# Designing a minibinder against a Qipengyuania YbjN domain-containing protein

The target is a YbjN domain-containing protein from Qipengyuania.

Target sequence: MTNFGTAILVAGASLALSGASAMAQGSETIGTFSRSDLEVALGANDTKWEAHPDNNSINVIFSNGFHANAALMACEDSDILENCYGTSILATFAPPENASPADIAEAVSAYNYRQNFGRAYVDPEGTLSVRIYIISDGGITRENYRRQIELWSMSLEKLYGYFDSAE

Starting binder: MDRLFLLNAFYFLDESNLKYLTEEEREIYRAARKAYAAYNSAALYSEEEKEKRFKKLKEVAKELLGILIEKGVPGKEKYKEVLKE

The predicted pose of the binder on its target:
């Protein structure tokens, strides 16, 4: 891969790695998202996913058990999901049964203050939501795309810690 | 069936379905969304809690689905078999 010859240096170019072919795939830059790009990224994160039967989104179950809906946005042609500039992933949750509206607002604020990979909010129907939006503009590597999705999914595990001093 | 039912339930919780619902029927929509969100939260808990919340989700999602099918909402007729459970 890199010609450092010594893993000890490790301070050199980032490595990873199973081989030149695998590094080239992960370091490949894409300037737009296609449906296939999203599906590959989900597969690389060990998700179970299934195309939504009636619209262009994907239903996802992450390895940590959380369900979400992933959709491509800002597409030149939304019928074929090509040349899209955005990816949106949304998960919805119930607050703990004993959480007051003030508890919910505090937890949302704490999530947004402490986590870097998503935003939490309460929607108009009262549902606690966490979303990420990823853009391709200016180029994104396939590994970066996969990594942002992974980190966002892990941040969902932390949401409930912000509700509750008793648990 | 449980996984397919859950994924399909998420589909008819889409906000695009609100335009077909009366204000009274939107209460059922809200209940279904809450049940789905509660089920999703069960990933933090136990298998017993997951099962309890899945049963609730199934009840409210079937009610909403029945309404959407009766109103002829595009694409919902194919989920008719979900109502038979």
């Amino acid at each position: 891969m890199t010609n450092f010859g010594t893993a000890i240096l490790v301070a050199g170019a980032s490595l990873a790695l199973s081989g030149a072919s695998a590094m080239a795939q992960g370091s490949e830059t894409i300037g737009t998202f296609s449906r296939s790009d999203l599906e590959v990224a989900l597969g690389a994160n060990d998700t179970k996913w299934e195309a939504h039967p009636d619209n262009n989104s994907i239903n996802v179950i992450f390895s940590n058990g959380f369900h979400a809906n992933a959709a491509l946005m800002a597409c030149e042609d939304s019928d074929i999901l090509e040349n899209c500039y955005g990816t949106s992933i949304l998960a919805t949750f119930a607050p703990p049964e004993n959480a007051s509206p003030a508890d919910i607002a505090e937890a949302v604020s704490a999530y947004n203050y402490r986590q870097n990979f998503g935003r939490a909010y309460v929607d108009p129907e009262g549902t606690l939501s966490v979303r990420i939006y990823i853009i391709s503009d200016g180029g994104i590597t396939r590994e970066n795309y996969r990594r942002q999705i992974e980190l966002w999914s892990m941040s969902l595990e932390k949401l409930y810690g912000y509700f509750d001093s008793a648990e | 069936m449980d996984r397919l039912f859950l994924l399909n339930a998420f589909y008819f919780l889409d906000e695009s379905n609100l335009k077909y619902l009366t204000e009274e029927e939107r209460e059922i929509y809200r209940a279904a969304r809450k049940a789905y969100a509660a089920y999703n939260s069960a990933a933090l808990y136990s298998e017993e809690e997951k099962e309890k919340r899945f049963k609730k989700l199934k009840e409210v999602a079937k009610e909403l689905l029945g309404i959407l099918i009766e109103k002829g909402v595009p694409g919902k007729e194919k989920y008719k078999e979900v109502l038979k459970e």

All structures and changes in binding here come from computation, not measurement.

## Helix 3 and the target's aromatic residues

Round 1 introduces L44F, which greatly improves predicted binding. Leu44, in the binder's third helix, rests against target Phe66 and Tyr160. Phenylalanine keeps both and also reaches Phe93 and Glu157, so the broader ring probably fills this aromatic patch better. L44F joins the baseline, the best design so far.

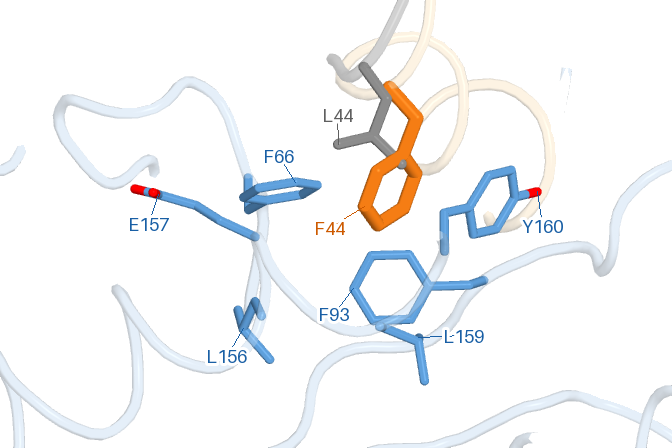
L44F near target Phe66, Phe93, Glu157 and Tyr160, with the old side chain gray, the new one orange and target residues blue. Each close-up shows one of several predicted models, with close polar atoms joined by dashes; the text follows the consensus of the predictions, so the two can differ.

In round 2, A37R makes the binder far inferior to the baseline in predicted binding. Like Ala37, the arginine lies against target Thr92 and Phe93 and makes a backbone hydrogen bond to Ala94. However, binder Arg33 loses its salt bridge to target Asp123. With the backbones this close, a long side chain may disturb its neighbors.

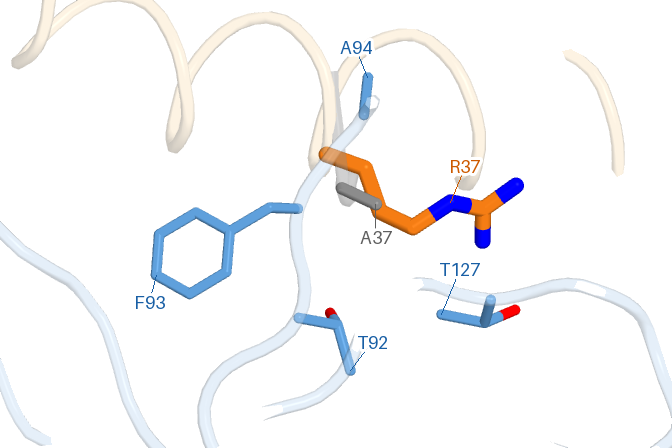
A37R beside target Thr92, Phe93 and Ala94.

Benchmarked against the baseline, round 3's S41G ranks far lower for predicted binding. Binder Ser41 hydrogen-bonds to target Tyr160 and the backbone of Ala94, whereas glycine only grazes Phe93 and Tyr160. Losing the hydroxyl is the likely cost, and glycine also tends to destabilize helices.

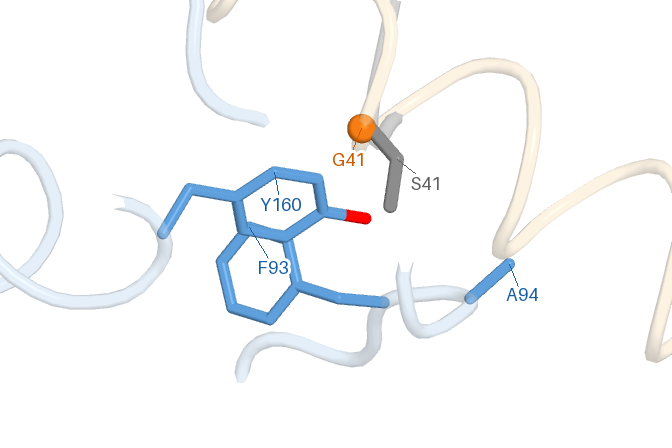
S41G with target Phe93, Ala94 and Tyr160.

## Helix 1 and the following loop

Round 4 checks D14E, and predicted affinity goes up. The binder's loop residue Asp14 touches target Asp54 and hydrogen-bonds to Asn55, while Glu14 merely brushes Ser57. Nearby contacts rearrange: binder Leu7 meets target Ile61, and binder Tyr11 trades target His52 for a hydrogen bond to Asn69. The benefit may come from this resettling, or from easing repulsion with Asp54. The baseline now carries L44F+D14E.

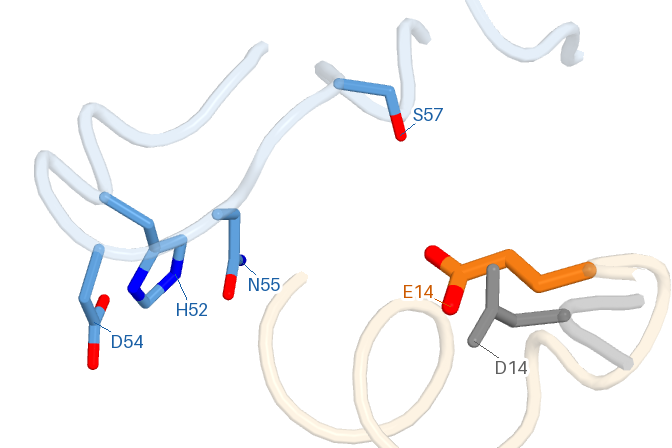
D14E near target Asp54, Asn55 and Ser57.

The L7I swap in round 5 compromises predicted affinity. Leu7, in binder helix 1, sits against target Ile61, but isoleucine contacts His67 instead, and binder Tyr11 loses its hydrogen bond to target Asn69. Branching closer to the backbone may change how the helix seats.

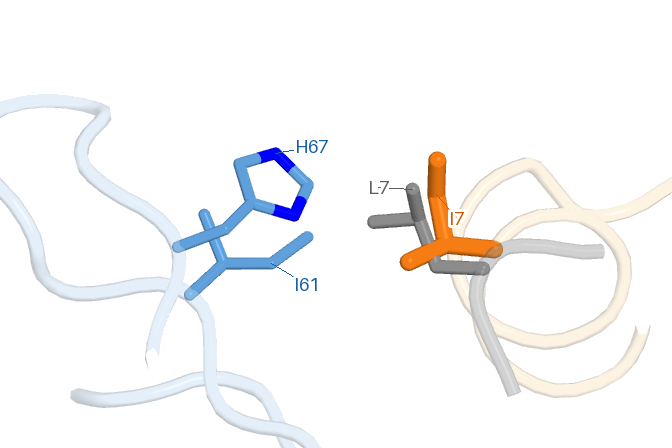
L7I with target Ile61 and His67.

## Helix 3 along the target's strands

When introduced in round 6, A37L impairs predicted binding. Leucine keeps alanine's contacts and adds packing against target Ala94 and Thr127. Meanwhile, binder Arg30 loses its salt bridge to target Glu125, and binder Glu15 comes near that same acid. The added bulk seems to cost more nearby than it earns locally.

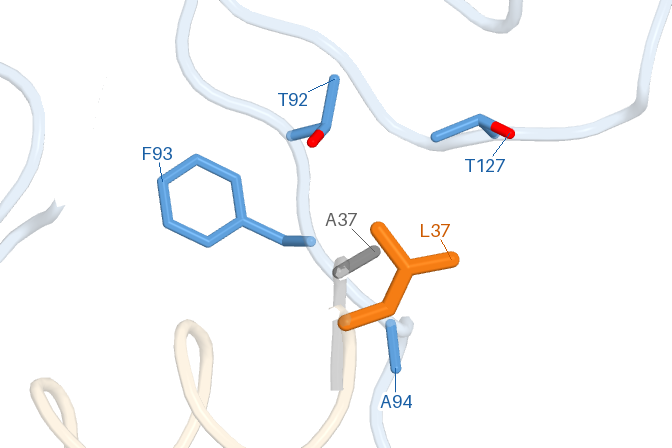
A37L among target Thr92, Phe93, Ala94 and Thr127.

Round 7 repeats A37R, now with Glu14 present, and predicted binding is again far inferior to the baseline's. Arginine holds alanine's contacts and reaches target Thr127, but binder Leu7 and Tyr11 let go of target Ile61 and Asn69. Different contacts suffer this time, which suggests a general problem with fit.

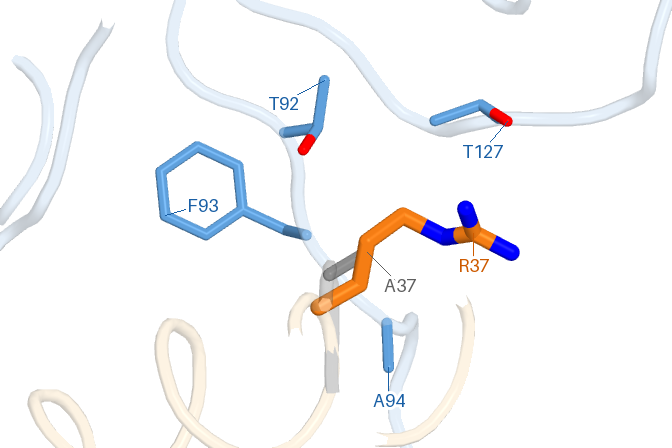
A37R with target Thr92, Phe93, Ala94 and Thr127.

Set against the baseline, round 8's F44M ranks far lower for predicted binding. Methionine still touches target Phe66, Phe93 and Tyr160, but misses Glu157. A flexible chain is probably a poor substitute for a rigid, flat ring among these aromatics.

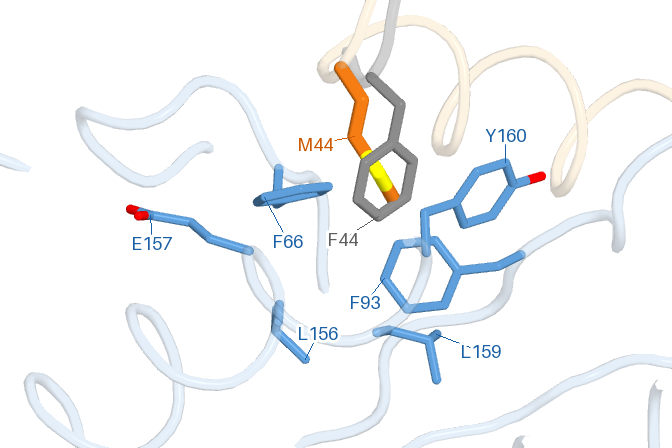
F44M near target Phe66, Phe93, Glu157 and Tyr160.

Round 9 checks F44K, and predicted affinity goes down. Lysine retains only target Phe66 and forms no salt bridge with Glu157, while binder Tyr45 loses target Tyr160. This fits a preference for a ring, although the contacts don't explain why lysine suffers less than methionine.

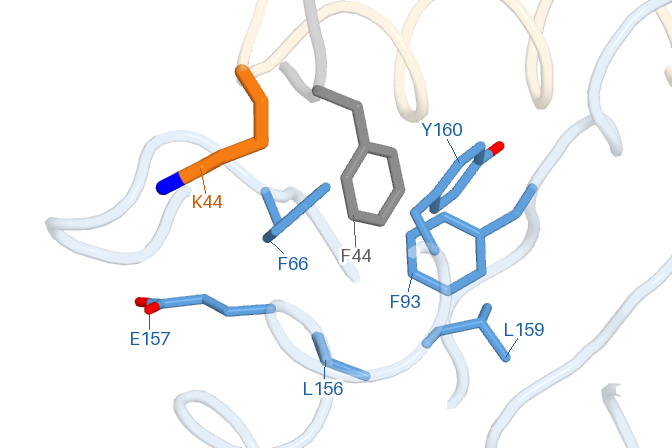
F44K near target Phe66, Phe93, Glu157 and Tyr160.

The Y39L swap in round 10 severely compromises predicted affinity. Both residues lean on target His67, but with leucine the whole binder shifts. Its Leu4 leaves target Trp49 and Glu50, while its Arg3 and Leu6 move onto Ile61. The tyrosine ring may help fix the binder's orientation.

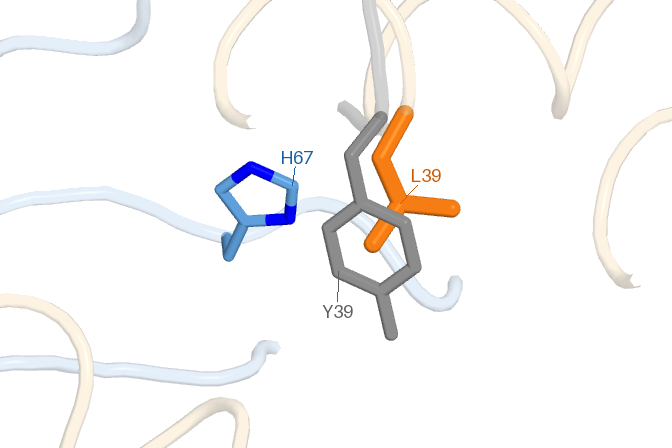
Y39L beside target His67.

Introduced in round 11, S41D greatly impairs predicted binding. Ser41 hydrogen-bonds to the backbone of target Ala94, but the variant has no reliable placement, so its contacts are unknown. Aspartate is larger, charged and normally unable to donate a hydrogen bond. Together with the glycine result, this points to a need for a small hydroxyl-bearing side chain.

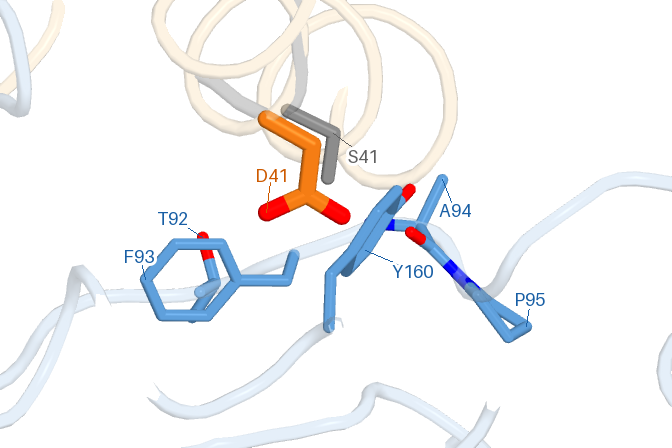
S41D laid onto the earlier design's pose, near target Phe93, Ala94 and Tyr160.

In round 12, A37I leaves the binder far inferior to the baseline in predicted binding. Alanine nestles against target Thr92 and Phe93, whereas the isoleucine variant cannot be positioned with confidence. Arginine, leucine and isoleucine all fare worse here, so space is probably tight next to the backbone hydrogen bond with target Ala94.

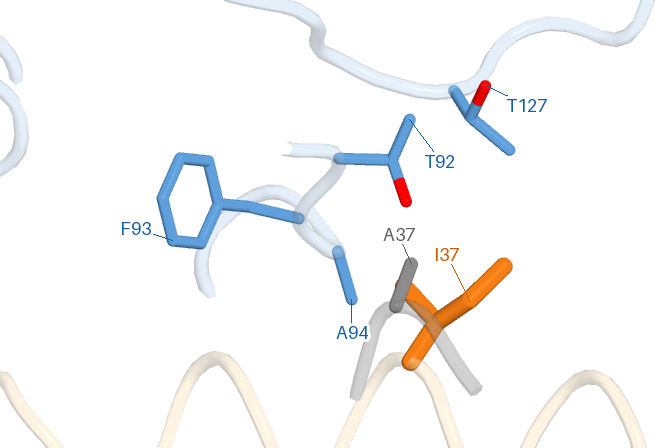
A37I with target Thr92, Phe93, Ala94 and Thr127.

Compared with the baseline, round 13's N40D ranks far lower for predicted binding. Binder Asn40 lies against target Phe66 and His67 and hydrogen-bonds to the backbones of His67 and Thr92. The variant yields no trustworthy pose. Aspartate has nearly the same shape, so the likely trouble is replacing an amide, which can both donate and accept hydrogen bonds, with a partly buried charge.

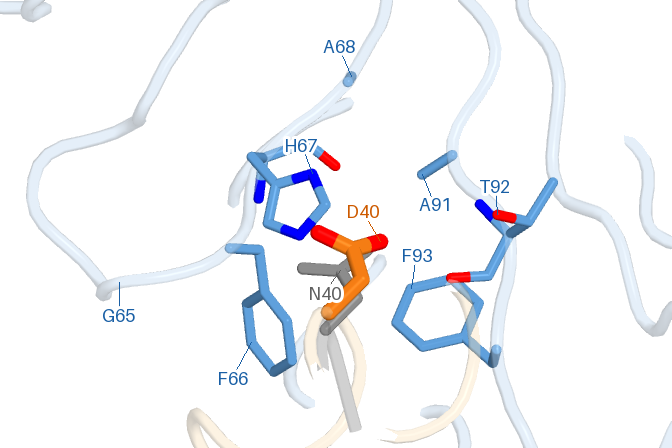
N40D laid onto the earlier design's pose, near target Phe66, His67 and Thr92.

## The polar edges of the interface

Round 14 checks R33F, and predicted affinity drops. Arg33, in binder helix 3, forms a salt bridge with target Asp123, touches Glu125 and hydrogen-bonds to Thr127. Phenylalanine lies against Thr92 and Thr127 instead, and that packing apparently cannot replace the polar bonds.

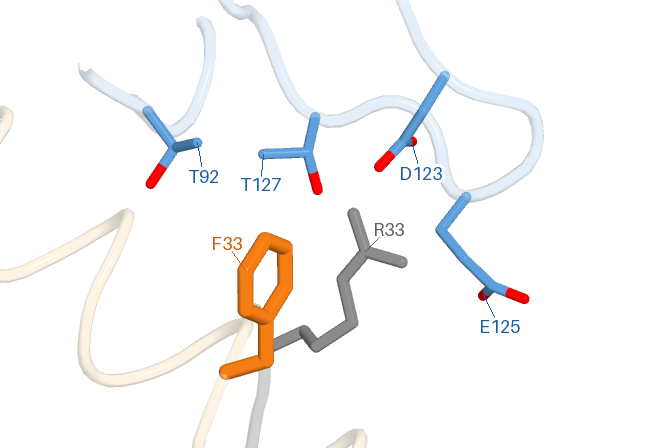
R33F among target Thr92, Asp123, Glu125 and Thr127.

The Y11H swap in round 15 sharply compromises predicted affinity. The binder's loop residue Tyr11 rests on target Asn59 and Asn69, hydrogen-bonding to the latter. Histidine instead contacts His52 and hydrogen-bonds to Asn55, and binder Arg33 loses its bond to target Thr127. The shorter ring probably cannot reach tyrosine's partners.

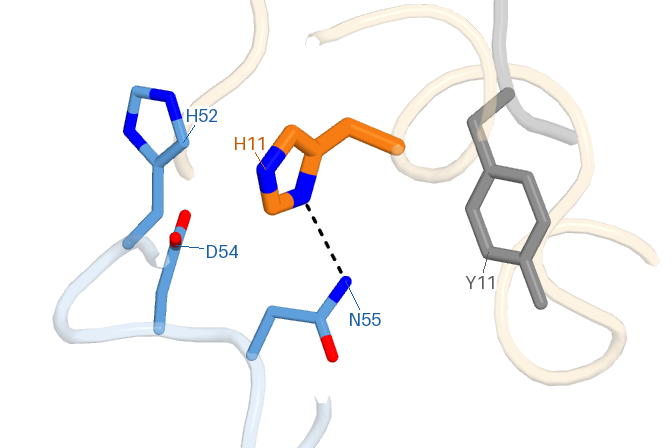
Y11H near target His52, Asp54 and Asn55, with the old binder laid onto the new pose.

When introduced in round 16, Y29V impairs predicted binding. Tyr29, in binder helix 3, only skims target Glu125, and valine makes no lasting contact. Binder Leu7 also loses target Ile61, and binder Tyr11 its bond to target Asn69. The effect may be indirect, since valine is a poor helix former and offers its neighbors less support.

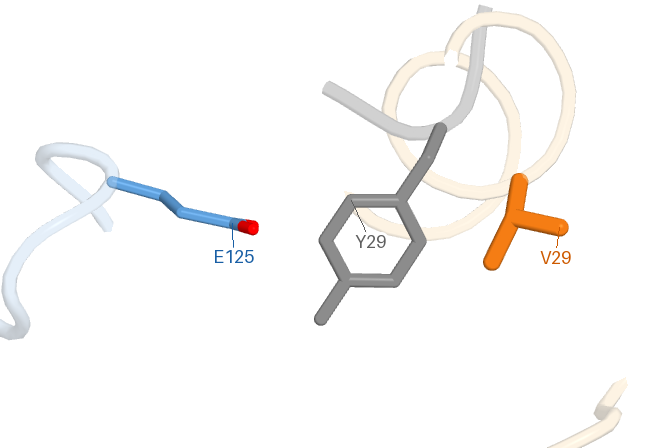
Y29V near target Glu125.

In round 17, R33E makes the binder far inferior to the baseline in predicted binding. Arginine's links to target Asp123, Glu125 and Thr127 vanish, and glutamate finds no stable partner. Charge repulsion would explain why this costs more than neutral phenylalanine.

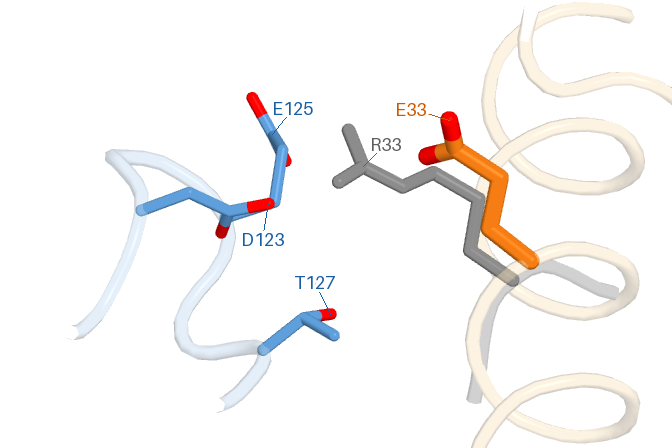
R33E with target Asp123, Glu125 and Thr127.

Benchmarked against the baseline, round 18's K50N ranks far lower for predicted binding. Lys50, in binder helix 4, makes only glancing contact with target Gly65, and asparagine has no consistent contact. Binder Tyr11 and Lys78 lose hydrogen bonds to target Asn69 and Asn55, respectively. The local contacts don't account for so large a drop.

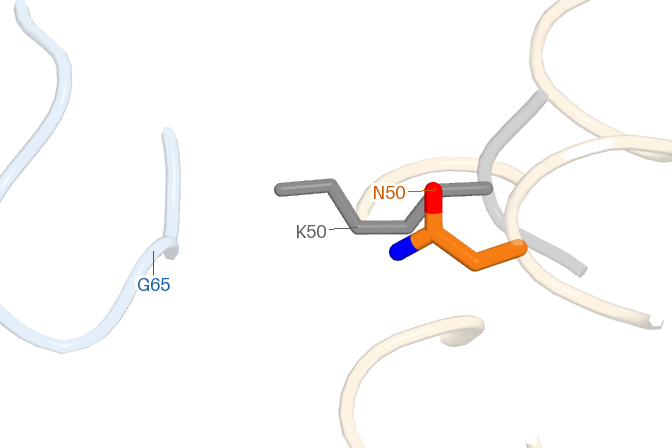
K50N near target Gly65.

## What the predictions favor

The best design overall is L44F+D14E, which has a confidently modelled interface and is predicted to bind far better than the start.

Final binder: MDRLFLLNAFYFLEESNLKYLTEEEREIYRAARKAYAAYNSAAFYSEEEKEKRFKKLKEVAKELLGILIEKGVPGKEKYKEVLKE

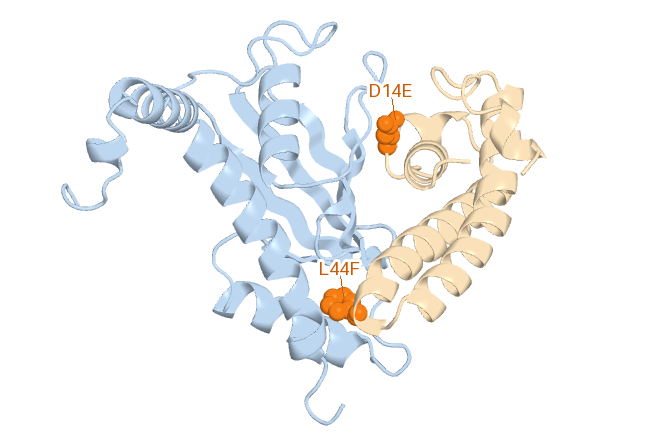
The final complex, with the target pale blue, the binder pale orange and the side chains changed by L44F+D14E as orange spheres.

Binder helix 3 carries much of the modelled interface. The predictions favor phenylalanine at 44 against target Phe66, Phe93 and Tyr160, and tyrosine at 39 against His67. Where the helix meets the target's backbone, they favor tiny Ala37, the hydroxyl of Ser41 and the neutral amide of Asn40. Position 33 does best with a positive arginine facing the target's acidic Asp123 and Glu125.

Toward the binder's N-terminus, they favor Leu7 against target Ile61, Tyr11 reaching target Asn69, and glutamate over aspartate at 14.

The swaps to avoid put bulk at binder position 37, acids at 33, 40 or 41, glycine at 41, or flexible chains at 44. Light contact is no guarantee that a residue is expendable, since replacing binder Tyr29 or Lys50 also lowers predicted binding.